The target is a PEGA domain-containing protein from Bacteria candidate phyla, possibly a single domain of it.

Target sequence: MIAFGGYSLWLASKNKKKVQAFLDQNPNAAKVYIKNKIGALGSGSLGVYSVDGEARNMVMMFSEGTKTGFYLTPGAHTITVGYQKTRASLVYQSVNTTYEPTELEIEVEAYKTYQLSFNEKEEHFDFEEKN

Starting nanobody, numbered sequentially along the chain: QVQLVESGGGSVQPGESLRLSCQASGRSLSDFTMAWYRQAPGKQRELVARITSRGSTRYGDSAWGRFTISRDNTRNTVYLQMTSLNVEDTAVYYCNGQGILRGGYSRLEEYWGRGTQVTVSS

Co-folded model of the target and the binder:
């Protein structure tokens, strides 16, 4: 990012502190990776808008290199998610498709790791336990 | 395979009440998030009410304060109690069920009923 400035670094640091405080209080939290798609002809991005009615800025997001995700306490949660794909077009430089936000009920177990993804062909969300 | 069948629709006057029912067959609803949607002529389908497998509820703006969603897992049925109906509530009401996503590999399962007509006119 050419314009990466002190404000962006401050936001990243503030988020790390928030997430660390959450993990200190919730050592048994589950971890959910978000799977995005990067390809020659386009991309796909899955976003988490809310967890249990709390706005996006209250979601315990993390980054691990190129991977992103969020933490959840054990048990059932209602999450609001969205998906956007971008594809090349001969007429336009790119075409964005934004799917309507979807509420999902998910259930996670203590200390477990999961992956949330969107199947573009069948247009549905998938949830998979990872080890 | 899950089938959802709505009932309880009909014609009423403004200010009256109706109770919609959605009966499921094929599988238990205990692991489903259930919802009511509606679609008026010329409008997009909109959420009316949602109830999670744990009983937590959420309402669309047009229904808030007037409608109540509930579930009875022993009867495999979800209800929508509608009160203080007005002409803008005229629509086809659809039952929706989404499977809860759990450990292992889970795909979102989604089922829709065929709808029941509600007409509010003076």
């Amino acid at each position: 990012m050419i314009a990466f400035g002190g404000y962006s670094l401050w936001l990243a640091s503030k988020n790390k502190k928030k997430v660390q405080a959450f993990l200190d209080q919730n050592p048994n939290a589950a971890k959910v990776y978000i799977k995005n798609k990067i390809g020659a002809l386009g991309s796909g991005s899955l976003g988490v808008y809310s967890v249990d009615g709390e706005a996006r800025n209250m979601v315990m997001m993390f980054s691990e290199g190129t991977k992103t995700g969020f933490y959840l306490t054990p048990g059932a949660h209602t999450i609001t998610v969205g998906y956007q794909k971008t594809r090349a077009s001969l007429v336009y430089q790119s075409v964005n498709t934004t799917y309507e936000p979807t509420e999902l009920e998910i259930e996670v177990e203590a200390y477990k790791t999961y992956q949330l993804s969107f199947n573009e062909k069948e247009e549905h969300f998938d949830f998979e336990e990872k080890n | 395979q899950v089938q959802l069948v709505e009932s309880g629709g009909g014609s009423v006057q403004p200010g009256e009440s109706l109770r919609l029912s959605c009966q499921a067959s094929g599988r238990s609803l205990s692991d489903f998030t259930m919802a009511w949607y509606r679609q008026a002529p010329g409008k997009q389908r909109e959420l009316v009410a949602r109830i999670t497998s744990r009983g937590s509820t959420r309402y669309g703006d047009s229904a808030w304060g007037r409608f109540t969603i509930s579930r009875d897992n022993t009867r495999n049925t979800v209800y929508l109690q509608m009160t203080s109906l007005n002409v803008e509530d005229t629509a086809v009401y659809y039952c929706n069920g989404q499977g809860i996503l759990r450990g292992g590999y889970s795909r979102l399962e989604e089922y829709w009923g065929r709808g029941t007509q509600v007409t509010v006119s003076s």

All structures and outcomes here come from comparing computed models, and none has been measured.

## Variant 1: positions 100, 103 and 108

Three mutations enter the binder's CDR3: I to Y at position 100, G to N at 103 and L to M at 108. I100 rests on target E105, and G103 only grazes the target. L108 lies against target L104 and forms a backbone hydrogen bond with F125.

The set is expected to reduce affinity sharply. No reliable binding pose emerges, and the three effects cannot be separated. The starting design remains the baseline.

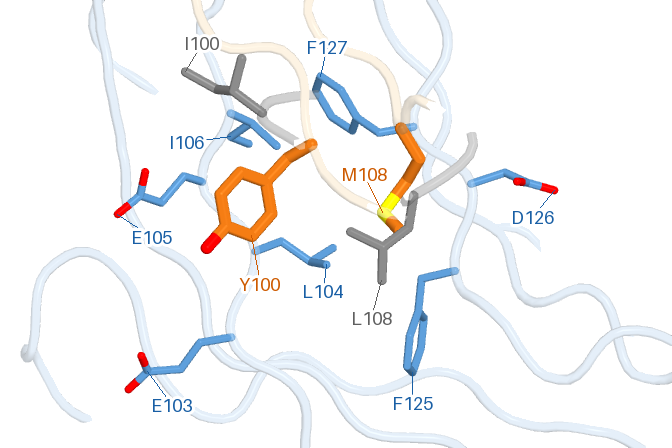
L to M at 108 and I to Y at 100 near target L104, E105 and F125, with old side chains gray, new ones orange and target residues blue. In every panel, a dashed line is a polar contact in that particular model; the description keeps to bonds found in a majority of the models.

## Variant 2: position 103

The mutation is G to W at position 103, where the binder's glycine brushes target E107, Y114 and E129.

This comes out far behind in the prediction, with no dependable pose, and is dropped. The loop may need glycine's flexibility or lack room for an indole ring.

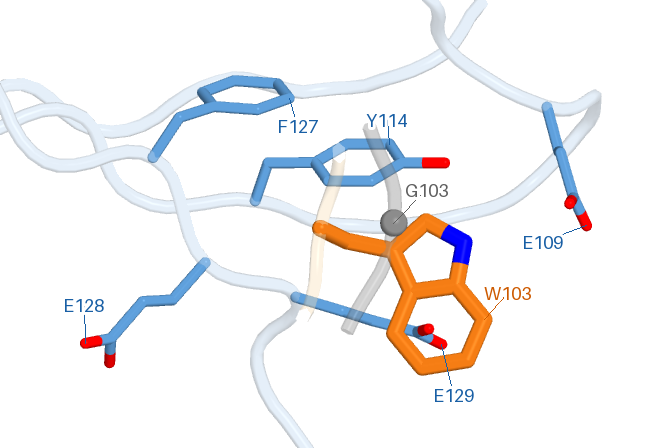
G to W at 103 beside target Y114, F127 and E129.

## Variant 3: position 101

L to W at position 101 replaces a CDR3 leucine nestled against target L104, I106 and F127. Its backbone hydrogen-bonds to the backbone of target E105 and E107.

The modelled interface deteriorates severely, and leucine stays. The variant finds no convincing placement, perhaps because tryptophan is too large for this hydrophobic patch between strands.

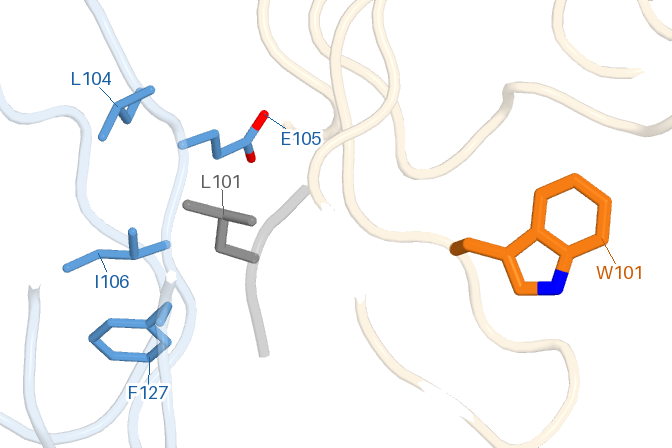
L to W at 101, overlaid on the baseline pose, with target L104, I106 and F127.

## Variant 4: position 107

R to K at position 107 alters a CDR3 residue that forms a salt bridge with target E122 and leans on H124.

The change is computed to be favorable and becomes the baseline. Binder K107 keeps the H124 contact without the salt bridge, so that ion pair appears dispensable. The contacts do not explain the gain.

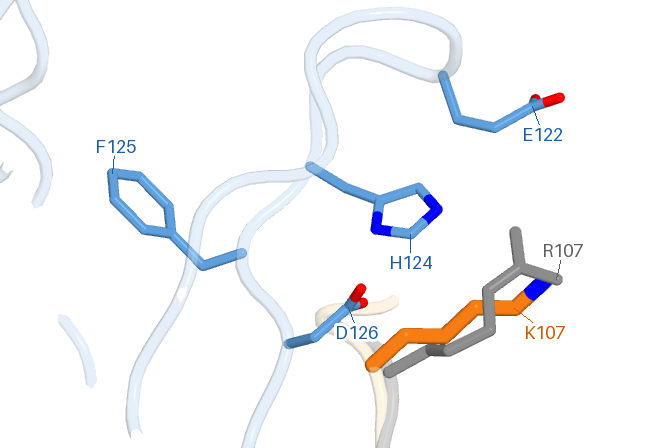
R to K at 107 with target E122 and H124.

## Variant 5: position 33

In the binder's CDR1, T to S at position 33 trims a side chain that hydrogen-bonds to target E105.

The prediction is essentially level, so threonine is retained. Serine hardly reaches E105, and binder Q98 loses a hydrogen bond to the backbone of target E103. Binder I100 gains contact with target I106, and binder G104 adds a hydrogen bond to target E129, which may offset the losses.

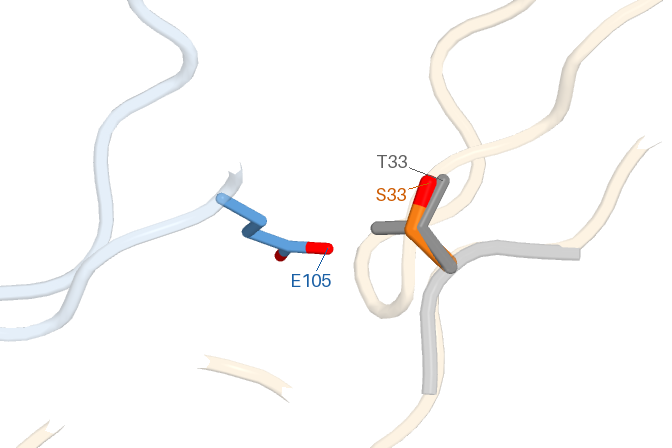
T to S at 33 next to target E105.

## Variant 6: position 108

L to S at position 108 exchanges the binder leucine that touches target L104 and pairs with the backbone of F125.

This is expected to enhance affinity greatly and is carried forward. Serine preserves both interactions, sits against F125 and adds a hydrogen bond to that residue's backbone. A small hydroxyl side chain probably suits the exposed strand edge, outweighing the loss of binder Q98's bond to target E103.

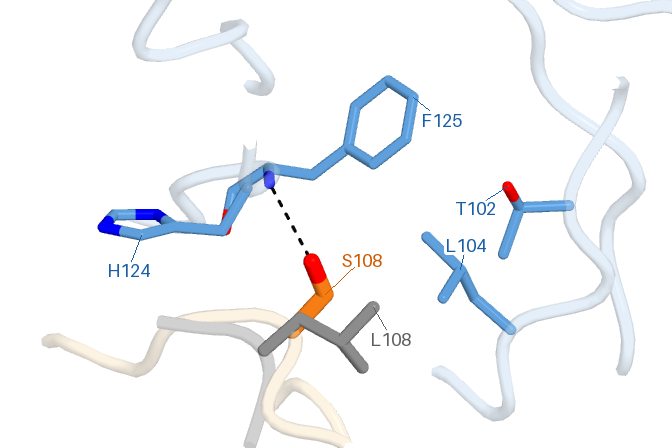
L to S at 108 with target L104 and F125.

## Variant 7: positions 54, 99 and 101

This variant combines R to K at position 54, G to V at 99 and L to P at 101. In the baseline, CDR2 residue R54 skims target A76, E105 and E107, and binder G99 has no consistent partner. Binder L101 supplies its hydrophobic contacts and backbone bonds.

The combination is computed to be strongly unfavorable, gives no trustworthy pose and is discarded. Proline is a plausible cause because it lacks a backbone NH, but this variant does not isolate it.

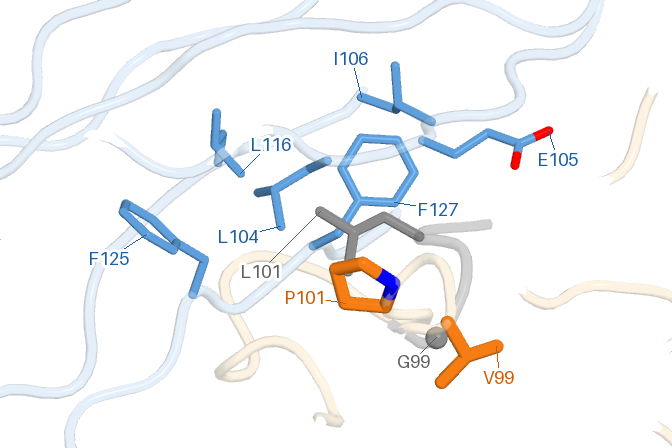
L to P at 101 and G to V at 99, overlaid on the baseline pose, near target L104, E105 and I106.

## Variant 8: position 98

Q to R at position 98 changes a CDR3 residue that lies against target L104.

The variant falls far behind in the prediction and is not kept. With no credible pose the cause is uncertain, though a long, charged side chain may fit poorly beside that leucine.

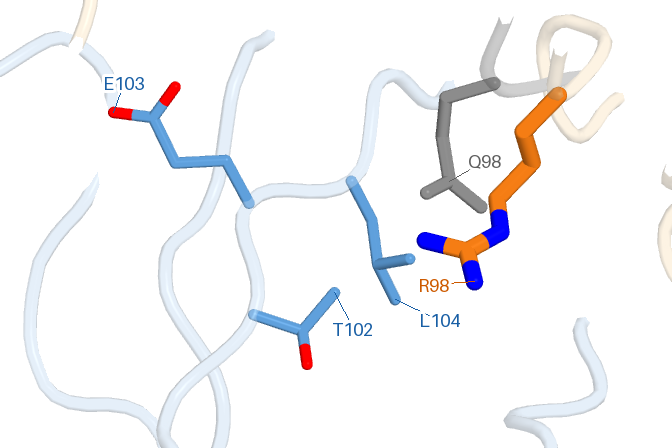
Q to R at 98 near target T102, E103 and L104.

## Variant 9: position 106

S to R at position 106 enlarges a binder residue whose contact is a backbone hydrogen bond with target F127.

A large drop in affinity is expected, and serine remains. The model cannot place the variant reliably. Arginine's bulk may be awkward where the two backbones run close together.

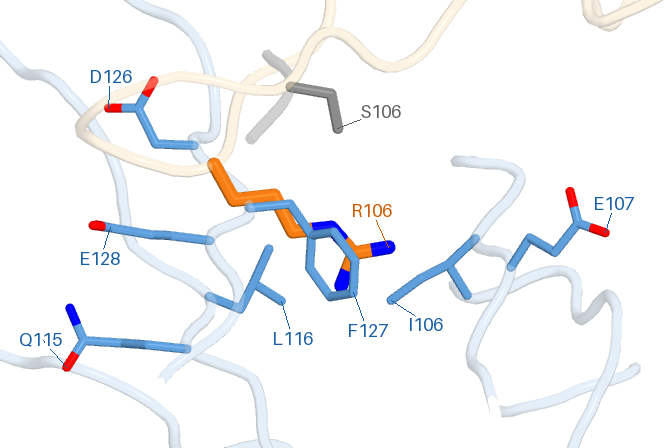
S to R at 106, overlaid on the baseline pose, with target D126, F127 and E128.

## Variant 10: position 101

L to P at position 101 is now made alone, at the binder leucine that contacts target L104, I106 and F127 and bonds to the backbone of E105 and E107.

The modelled interface deteriorates drastically, leaving no settled pose, and the baseline holds. Proline is thus sufficient for a loss like that of variant 7, probably because it removes a backbone donor and reaches less of the hydrophobic patch.

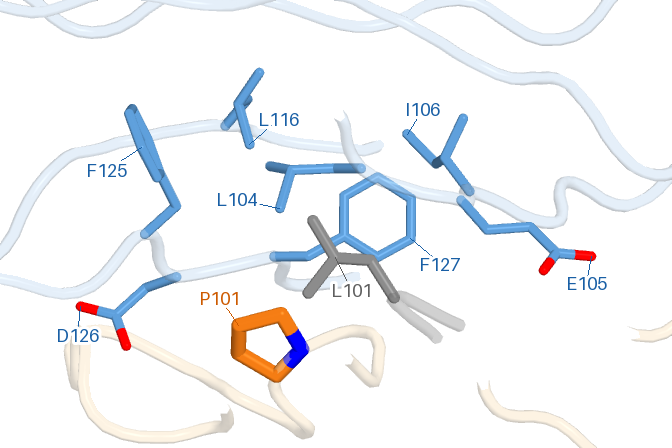
L to P at 101, overlaid on the baseline pose, among target L104, E105, I106 and F127.

## Variant 11: position 108

S to I at position 108 replaces the binder serine that touches target L104 and F125 and hydrogen-bonds to the F125 backbone.

This is computed to be highly unfavorable, with no reliable pose, so serine stays. Isoleucine lacks the hydroxyl, but so does the original leucine, which gives a defined complex. Branching next to the backbone may be the additional problem.

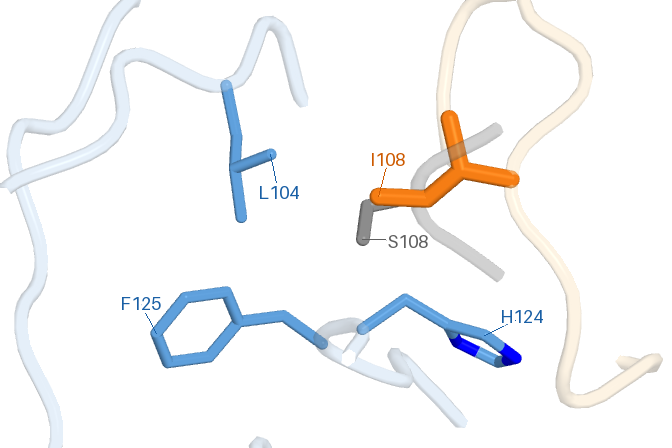
S to I at 108 with target L104, H124 and F125.

## Variant 12: positions 54, 99 and 104

The mutations are R to H at position 54, G to P at 99 and G to K at 104. Binder R54 has only glancing contacts and G99 no steady ones, while G104 pairs with the backbone of target E129.

The set comes out ahead in the prediction and becomes the baseline. Binder H54 rests on target A76 and hydrogen-bonds to E105, which binder P99 just grazes. Binder K104 keeps the backbone bond and adds packing and a salt bridge with target E129. Binder I100 also gains contact with target I106 and E107. Proline may stiffen the loop, but no single mutation can be credited.

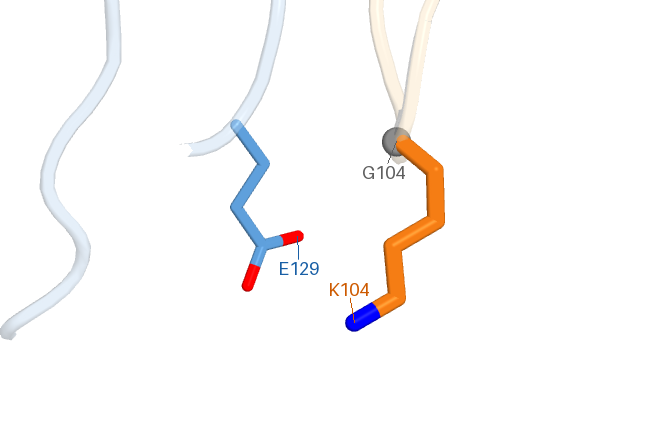
G to K at 104 beside target E129.

## Variant 13: position 104

K to Y at position 104 swaps out the binder lysine that meets target E129 through packing, a salt bridge and a backbone bond.

Predicted affinity is about unchanged, and lysine is kept. Tyrosine retains only the backbone bond, and binder H54 loses its hydrogen bond to target E105. This suggests that the salt bridge contributes little.

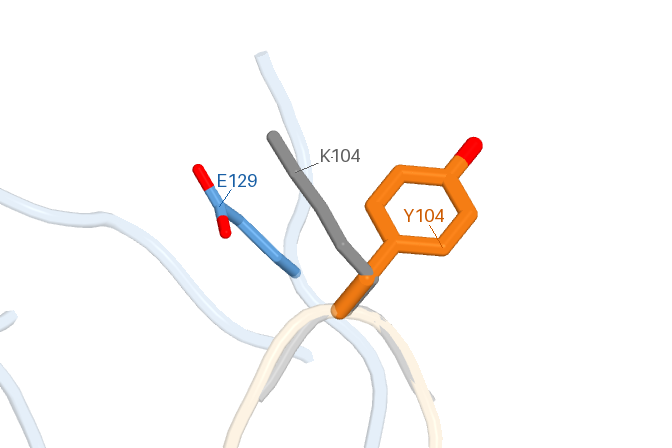
K to Y at 104 beside target E129.

## Variant 14: position 100

I to T at position 100 puts a polar residue where the binder's isoleucine spans target E105, I106 and E107.

The modelled interface deteriorates, so isoleucine stays. Threonine hydrogen-bonds to E105 and still touches E105 and I106, but no longer E107. The broader nonpolar contact seems worth more than the new bond.

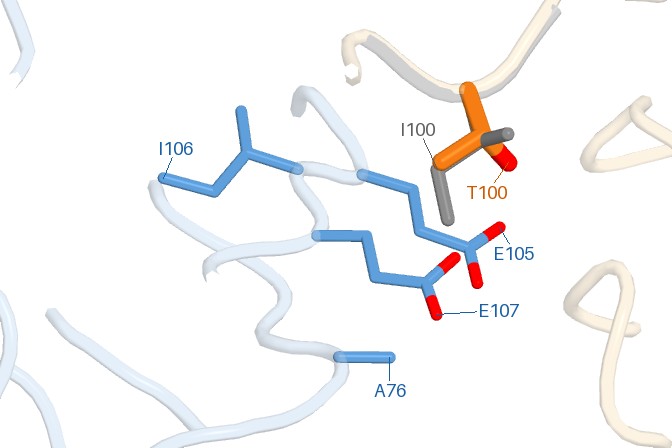
I to T at 100 with target E105, I106 and E107.

## Variant 15: position 106

S to R at position 106 is tried on the updated baseline, where the binder's serine still pairs with the backbone of target F127.

It is expected to reduce affinity, by less than in variant 9, and is dropped. Arginine keeps the backbone bond but adds no contact, and binder K104 stops packing against target E129. The extra bulk may disturb the neighboring loop residues.

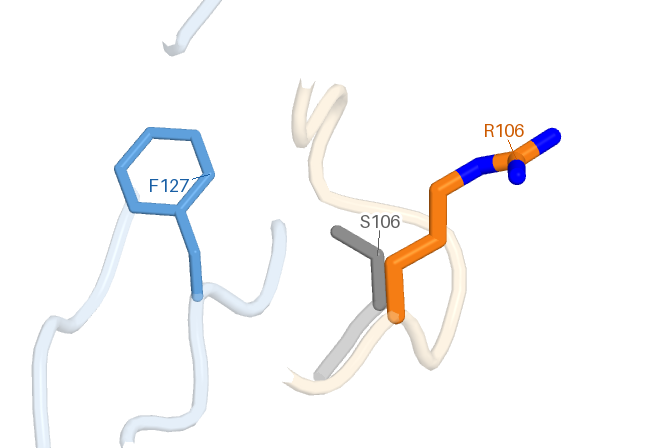
S to R at 106 next to target F127.

## Variant 16: positions 98, 101 and 105

CDR3 receives Q to E at position 98, L to F at 101 and Y to R at 105. Binder Q98 now only brushes target T102 and E103, and binder L101 occupies its hydrophobic patch. Binder Y105 lies against target D126 and hydrogen-bonds to it.

The variant comes out behind in the prediction and is not adopted. Binder E98 scarcely touches target E103, while F101 keeps the leucine's contacts and adds target F125. Binder R105 trades target D126 for packing and a salt bridge with E128. Binder T52 gains contact with target E105, but binder I100 loses target I106. The lost contacts may outweigh the new ones, though the mutations cannot be judged individually.

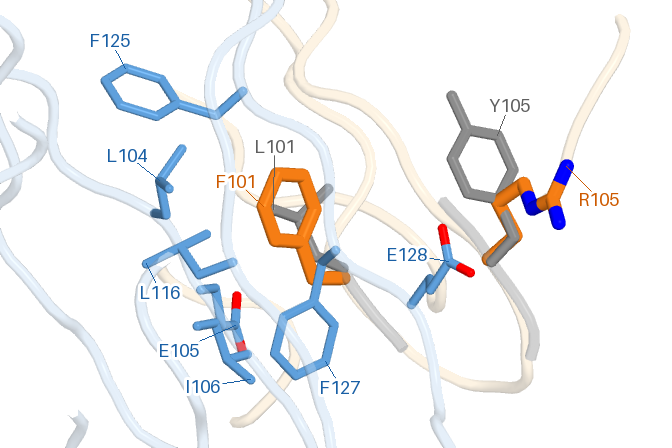
L to F at 101 and Y to R at 105 with target L104, I106, F125, F127 and E128.

## Resulting design

The best design overall is variant 12: QVQLVESGGGSVQPGESLRLSCQASGRSLSDFTMAWYRQAPGKQRELVARITSHGSTRYGDSAWGRFTISRDNTRNTVYLQMTSLNVEDTAVYYCNGQPILRGKYSKSEEYWGRGTQVTVSS

It carries H54, P99, K104, K107 and S108. Its modelled interface is well defined, and it is expected to enhance affinity greatly over the starting nanobody.

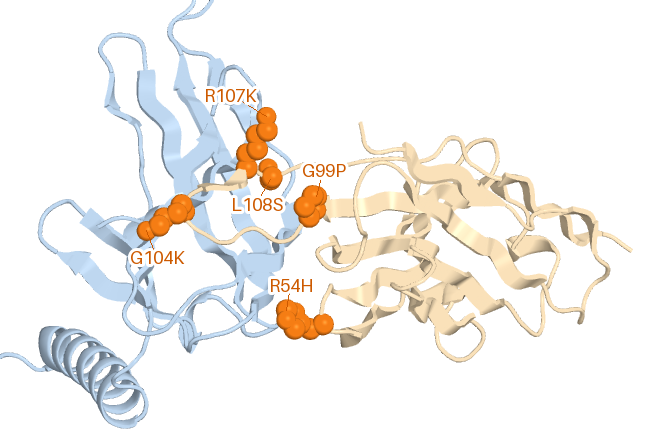
The final complex, with the target pale blue, the binder pale orange and the changed side chains as orange spheres.

## What the target wants

The predictions favor a CDR3 that pairs with the target's strands through its backbone: binder position 101 with target E105 and E107, and binder positions 104, 106 and 108 with target E129, F127 and F125. Leucine at 101 suits the patch of target L104, I106 and F127, and isoleucine beats threonine at 100. Serine is preferred at both 106 and 108, and lysine over arginine at 107. Position 104 accepts lysine or tyrosine.

Polar binder residues serve the surrounding acidic side chains. R50 and R58 pair with target E103, and R102 with target E107, although these three arginines were never varied. Binder T33, S53 and H54 hydrogen-bond to target E105, and binder Y105 to target D126.

The models disfavor tryptophan or proline at binder position 101, tryptophan at 103, arginine at 98 or 106, and isoleucine at 108. Despite the acidic surface, preserving backbone pairing and a close fit appears to matter more than adding positive charge.